# Side-chain substitutions in a minibinder against a cofactor biosynthesis protein

A phenylalanine set among histidines in a loop marked the binding site on the dinitrogenase iron-molybdenum cofactor biosynthesis protein from Dethiosulfovibrio, shown here as what may be a single domain. The starting 63-residue minibinder laid its first helix across this loop and the neighbouring loop and helix surfaces. All structures, and all judgements of whether binding rose, fell or held, were computed rather than measured.

Target: MKIAFPVENGLICPHFGHAPEFVFVEIKDGVQGKRETETPPKHEPGVLPRWLKENGTDVLVSGGLGSRASEILVSQGIQVITGVTGPIDQAIAKLIDGELKGTGSLCSHDHGDCDH

Starting binder: SRRRELEEELRELEMYLEMLEDFLRYVRRRRDGNWRYRERELIEEIRETRRRIRRVRRELRRQ

A model of the two together, with the target as the first chain:
Amino acid sequence: MKIAFPVENGLICPHFGHAPEFVFVEIKDGVQGKRETETPPKHEPGVLPRWLKENGTDVLVSGGLGSRASEILVSQGIQVITGVTGPIDQAIAKLIDGELKGTGSLCSHDHGDCDH
Amino acid sequence: SRRRELEEELRELEMYLEMLEDFLRYVRRRRDGNWRYRERELIEEIRETRRRIRRVRRELRRQ
Repeated sequence: MKIAFPVENGLICPHFGHAPEFVFVEIKDGVQGKRETETPPKHEPGVLPRWLKENGTDVLVSGGLGSRASEILVSQGIQVITGVTGPIDQAIAKLIDGELKGTGSLCSHDHGDCDH
Repeated sequence: SRRRELEEELRELEMYLEMLEDFLRYVRRRRDGNWRYRERELIEEIRETRRRIRRVRRELRRQ
């Protein structure tokens, strides 16, 4: 499994399309493998999803993602986790521990209470 | 097919526009460095992207 993080100054970027760097982390059997930092290509229509796919990305973890970007990435078999902020090293640690999925989603006030 | 290619181009252009508009809001909120130059470039790129979207939509109606 290969996870992509848009990163600026060691922090997960809120805008995946304008991050100066992407960090790719391989995770196999709950163990972190190879970690690489890449400069994304120049902004052009269709380029970023293709680049993520060519890099073998299975999951994108970002601070934010618009609905059109999410639709295209999911259609290419790339899962998305949004609402993740803070230092990338903390996000990687949470991902390995199985605690990252579902964090930072919109709080729903139905049956399961948010605190308060 | 030509129709399928145009539909894919339209999806790519619409995602690109979404990203530009989101980044424009970010630049306007932060206002750091040469933000006015960056804002001007984004506004022009948004205008161009919207023109391309209109052109692709027109061509799709011909298919």

Each variant was built on and compared with the working design, the best binder up to that point. Every substituted residue lay in the binder's first helix.

## Phe23Tyr

Binder Phe23 rested against target His18. Taken alone, Phe23Tyr was predicted to tighten binding, and it entered the working design. The tyrosine kept His18 and also reached target His15, so a longer ring with a polar tip plausibly suited this histidine pair.

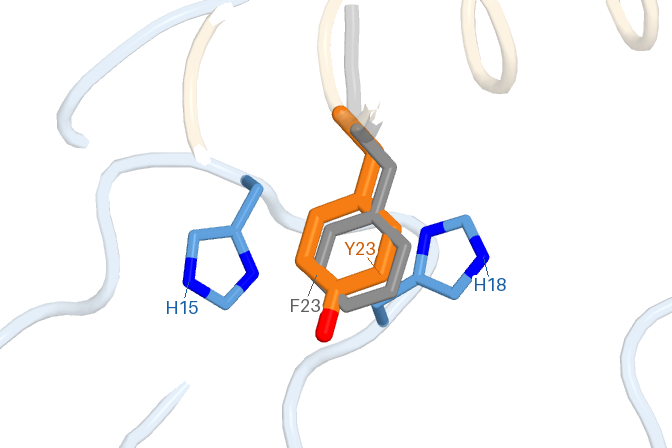
Phe23Tyr beside target His15 and His18, with the old side chain gray, the new one orange and target residues blue. The close-ups each come from a single predicted structure, whose polar contacts are dashed; the discussion ignores those that don't recur across predictions.

## Met15Gln, Tyr16Pro and Glu18Phe

Binder Met15 lay against target Phe16, Pro49, Ala69 and Ile72. Binder Tyr16 covered target His43 to Pro45, while binder Glu18 hydrogen-bonded to the target backbone from Ser67 to Ala69. Together, the substitutions gave far looser predicted binding. No reliable pose emerged. Proline may have distorted the helix, and phenylalanine could not accept hydrogen bonds as glutamate had, but neither effect was isolated.

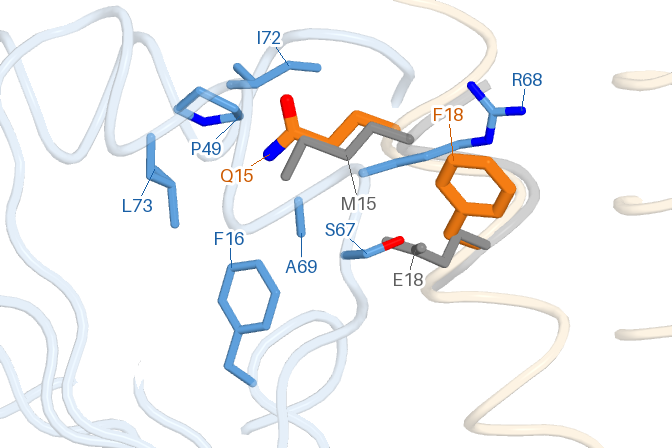
Met15Gln and Glu18Phe overlaid on the earlier pose, near target Phe16, Pro49 and Ser67 to Ala69.

## Glu18Gln

Binder Glu18 met target Gly66 and Arg68 and bonded to the backbone where the target's Ser67 helix began. The Glu18Gln variant's computed affinity sank far below the working design's. Its placement was uncertain. Exposed backbone NH groups at a helix start favour a negative charge, which this version of the binder may have depended on.

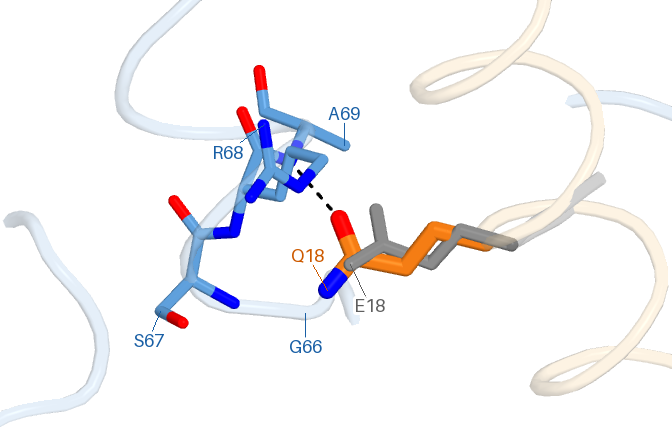
Glu18Gln beside target Gly66 to Ala69.

## Glu14Leu

Binder Glu14 formed a salt bridge with target Arg68. Glu14Leu came out probably indistinguishable from the working design in predicted binding and was not kept. Leucine still leaned on Arg68, suggesting that nonpolar contact could stand in for the charge pair.

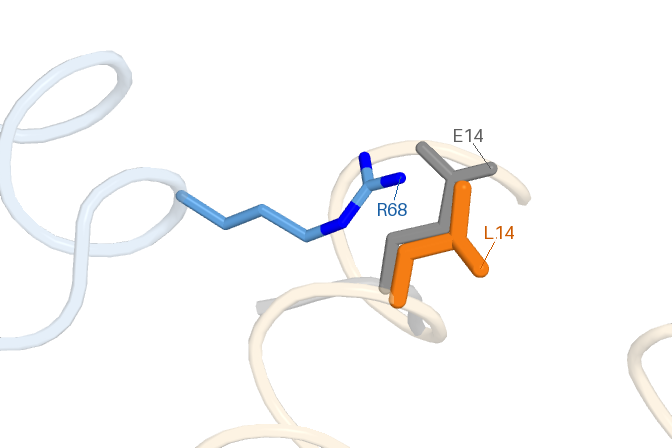
Glu14Leu beside target Arg68.

## Tyr26Ala

Binder Tyr26 touched target Pro14 and His15. On its own, Tyr26Ala was predicted to bind much less tightly. The model could not settle on a pose, perhaps because this design needed the ring to steady that end of its interface.

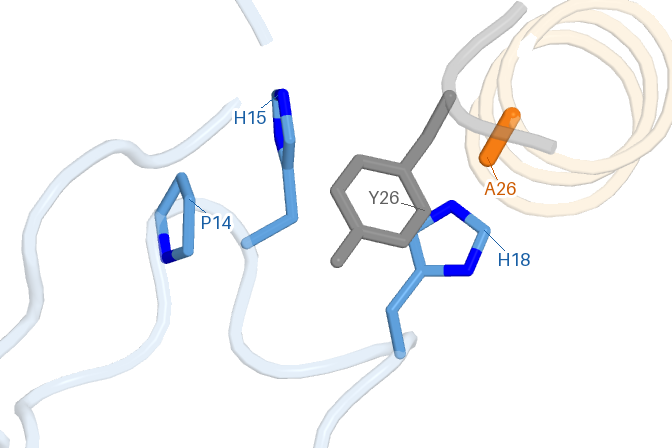
Tyr26Ala near target Pro14, His15 and His18.

## Glu18Ser

Serine replaced binder Glu18, the partner of the target's Ser67 to Ala69 backbone. For Glu18Ser, modelled binding was far looser. Serine only grazed target Gly66, Arg68 and Ala69, probably being too short to bond there. New contacts from binder Met15 to target Leu73 and from binder Asp22 to the target Gly66 backbone did not compensate.

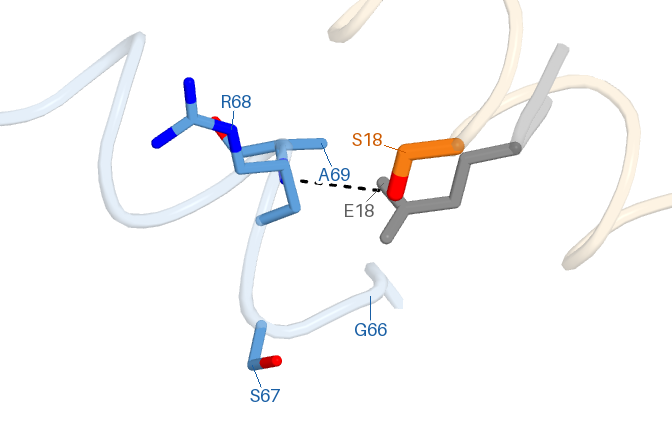
Glu18Ser beside target Gly66 to Ala69.

## Leu13Glu

Binder Leu13 sat against target Pro45. The Leu13Glu variant's predicted affinity fell below the working design's. Glutamate kept the contact, but a charged group was probably a poorer partner for the nonpolar proline ring.

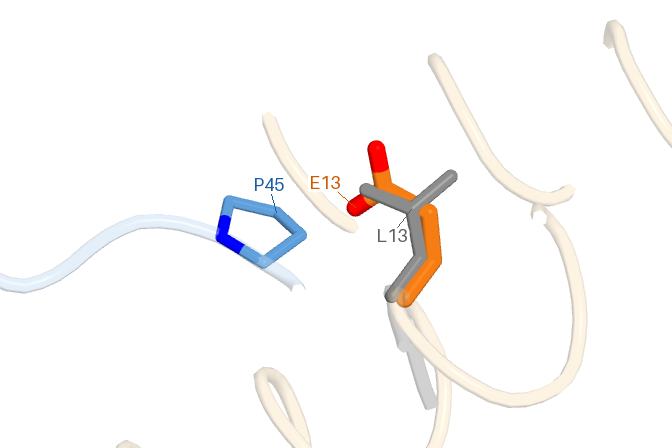
Leu13Glu beside target Pro45.

## Tyr16Arg

Binder Tyr16 lay along target His43, Glu44 and Pro45 and hydrogen-bonded to the His43 backbone. Tyr16Arg stood out as far looser in the prediction. No dependable pose was found. Even with Glu44 nearby, a flexible cation apparently could not replace the flat ring.

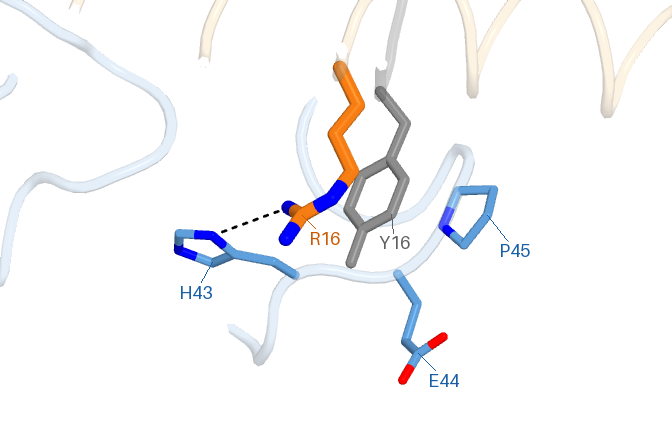
Tyr16Arg beside target His43, Glu44 and Pro45.

## Met19Asp, Leu20Lys and Tyr26Ala

Binder Met19 contacted target Phe16 and His43, binder Leu20 merely brushed target His18 and His43, and binder Tyr26 met target Pro14 and His15. Taken together, the three substitutions were predicted to bind more tightly, and all joined the working design.

Asp19 hydrogen-bonded to target His18, His43 and the Gly17 backbone. Lys20 settled against target His18, and Ala26 still touched target His15. Tyr26Ala had been costly alone, so the new polar contacts may have made the ring dispensable, although no single substitution could be credited.

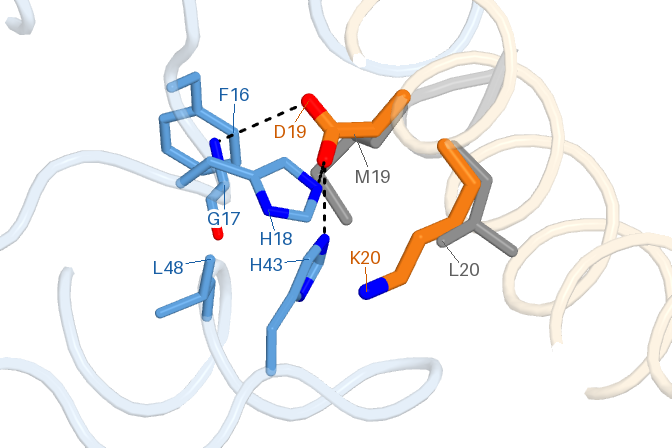
Met19Asp and Leu20Lys near target Phe16, Gly17, His18 and His43.

## Lys20Ser, Asp22Gly and Tyr23Arg

Binder Lys20 touched target His18, binder Asp22 hydrogen-bonded to target His15, and binder Tyr23 touched both. With all three replaced, modelled binding was much looser. The pose became unreliable. Disturbing several histidine contacts at once could account for this, as could glycine weakening the helix.

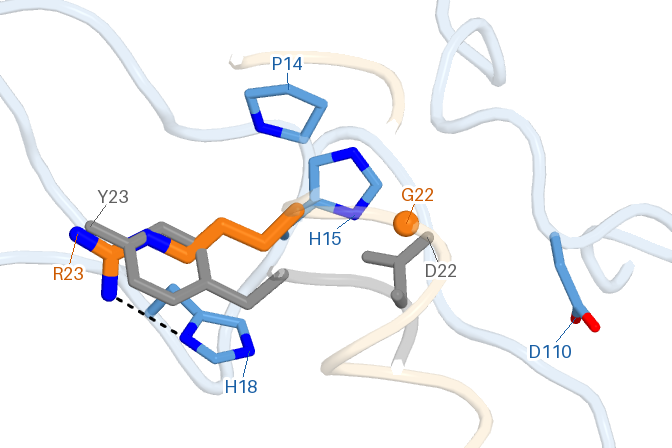
Tyr23Arg and Asp22Gly near target Pro14, His15 and His18.

## Glu18Gln with Asp19, Lys20 and Ala26 present

Binder Glu18 still bonded to the target backbone from Ser67 to Ala69. This time the Glu18Gln variant's predicted affinity stayed about level, and the working design retained glutamate. Glutamine bonded to the backbone of target Ser67 and Arg68 and to the Ser67 side chain, while binder Asp22 and Ala26 lost target His15. The Asp19 network may have held the binder well enough to tolerate a neutral residue of similar shape.

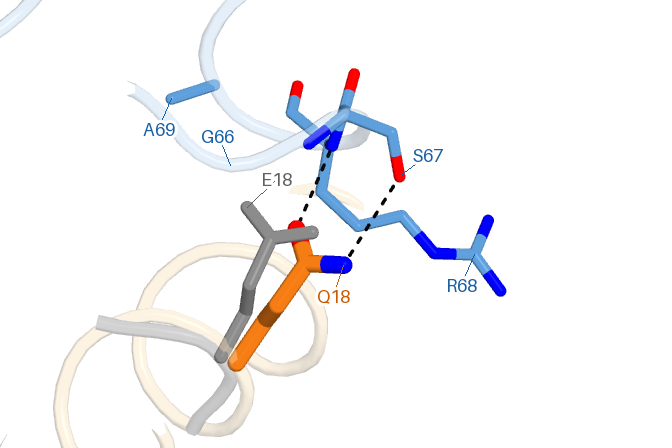
Glu18Gln beside target Gly66, Ser67, Arg68 and Ala69.

## Arg11Val, Tyr16Arg and Tyr23Lys

Binder Arg11 scarcely reached target Ile72, whereas binder Tyr16 covered target His43 to Pro45 and binder Tyr23 met target His15 and His18. This combination registered as far looser in computed binding. It had no trustworthy pose. The loss echoed Tyr16Arg alone, though the other two substitutions may have contributed.

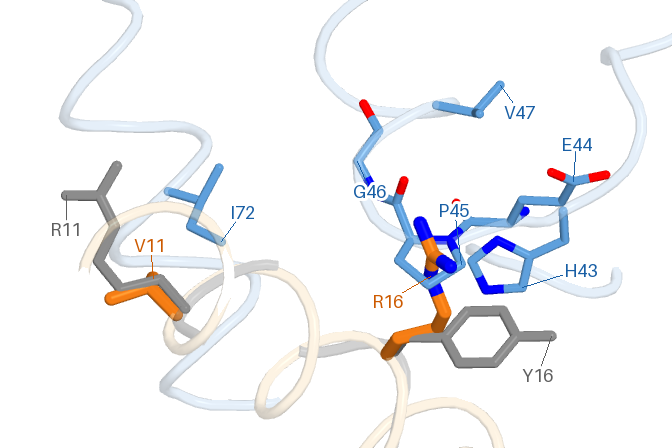
Tyr16Arg and Arg11Val overlaid on the earlier pose, near target His43 to Val47 and Ile72.

## Glu18Trp

Tryptophan replaced binder Glu18 at the start of the target's Ser67 helix. Taken alone, Glu18Trp was expected to bind far less tightly. The ring lay against target Leu65 and Gly66 without the backbone hydrogen bonds, and bulk seemed no substitute for them. Binder Met15 also lost target Arg68, while binder Asp19 gained packing against target His43.

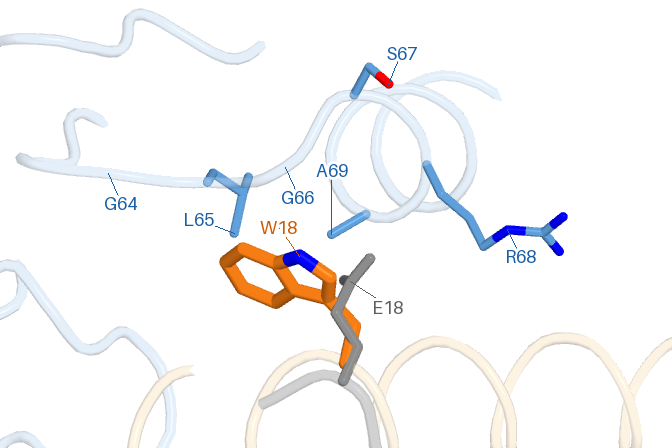
Glu18Trp beside target Gly64 to Ala69.

## Met15Ala

Binder Met15 reached target Phe16, Pro49, Arg68, Ala69 and Ile72. For Met15Ala, predicted binding was tighter, and alanine was carried forward. It touched only Arg68 and Ala69, and binder Ala26 lost target His15. These contacts did not explain the gain, though a small, helix-favouring residue may have eased crowding.

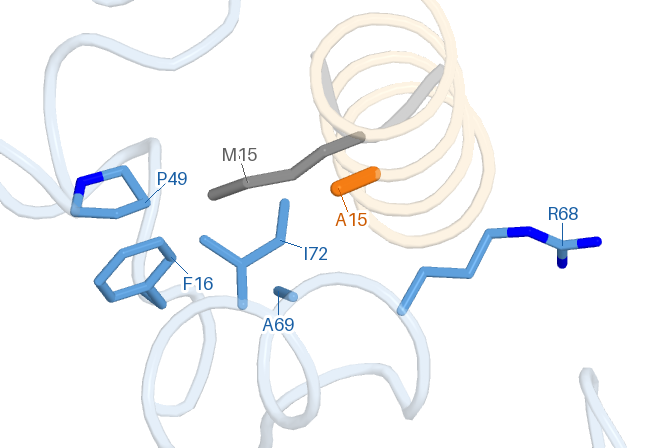
Met15Ala near target Phe16, Pro49, Arg68, Ala69 and Ile72.

## Glu14Leu with Ala15 present

Binder Glu14 remained salt-bridged to target Arg68. The Glu14Leu variant's computed affinity again stayed roughly level, so glutamate remained. Leucine lay against Arg68 as before, reinforcing the inference that this salt bridge was optional.

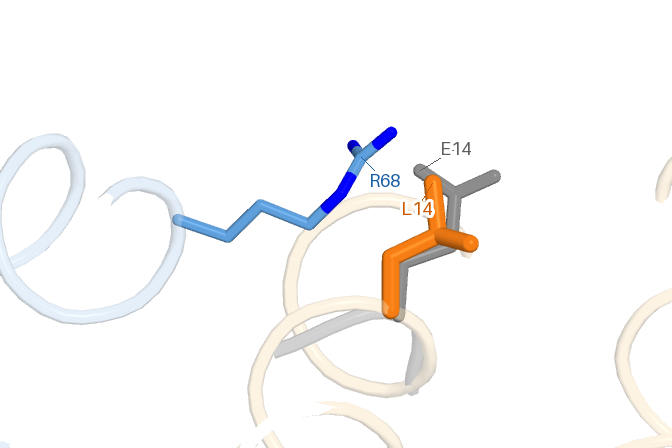
Glu14Leu next to target Arg68.

## Glu18Pro

Proline replaced binder Glu18, which had kept its bonds to the target's Ser67 to Ala69 backbone. Glu18Pro emerged as far looser in the prediction. Proline made no persistent target contact. It lacked a polar side chain and probably strained the binder helix as well.

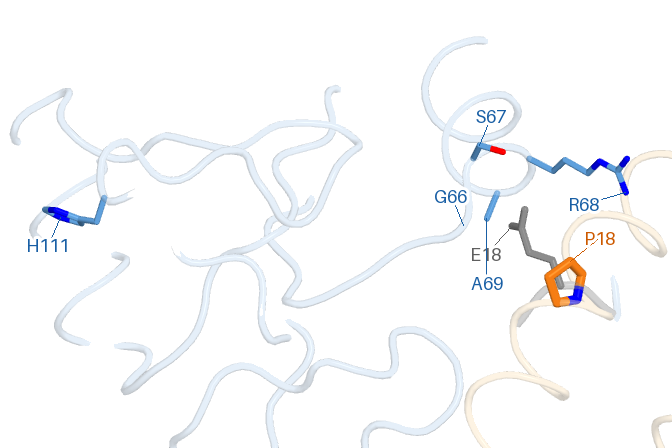
Glu18Pro near target Gly66 to Ala69.

## Glu14Gln, Tyr16Asp and Glu18Val

Binder Glu14 paired with target Arg68, binder Tyr16 covered target His43 to Pro45, and binder Glu18 bonded to the target's Ser67 helix. Taken together, these substitutions were predicted to bind much less tightly. No convincing pose resulted. Earlier single substitutions pointed to positions 16 and 18 as the likelier causes.

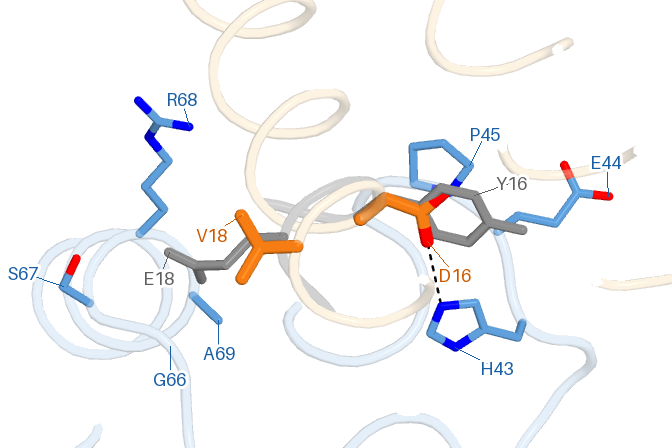
Glu18Val and Tyr16Asp near target His43 to Pro45 and Gly66 to Ala69.

## The resulting design

The best design overall carried Met15Ala, Met19Asp, Leu20Lys, Phe23Tyr and Tyr26Ala. Its predicted binding was far stronger than the starting binder's, and its interface was modelled with confidence.

Final binder: SRRRELEEELRELEAYLEDKEDYLRAVRRRRDGNWRYRERELIEEIRETRRRIRRVRRELRRQ

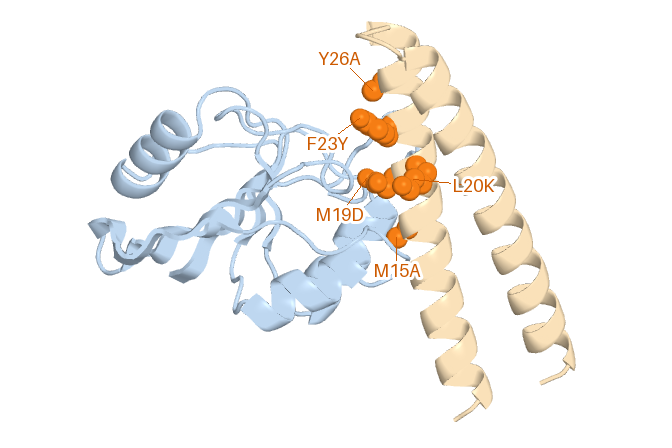
The final complex, with the target pale blue, the binder pale orange and side chains that differ from the start as orange spheres.

## What the predictions favoured at this site

The predictions favoured two anchors on the binder: Glu18, accepting hydrogen bonds from the target's Ser67 to Ala69 backbone, and Tyr16, lying along target His43 to Pro45. Short, bulky or proline replacements at 18 fared badly, and glutamine was tolerated only after Asp19, Lys20 and Ala26 arrived. Every variant lacking Tyr16 fared badly too.

Facing the target's histidines, the models preferred binder Tyr23 and the combination of Asp19, Lys20 and Ala26, with Asp19 bonding to target His18 and His43. Trimming binder Tyr26 without those companions was unfavourable. Arg38, in the binder's second helix, also bonded to target His18, and binder Glu12 formed a salt bridge with target Arg50, though neither was varied.

Elsewhere, the predictions favoured a small alanine at binder position 15 and nonpolar leucine over glutamate at 13, against target Pro45. Binder position 14 accepted either glutamate or leucine beside target Arg68.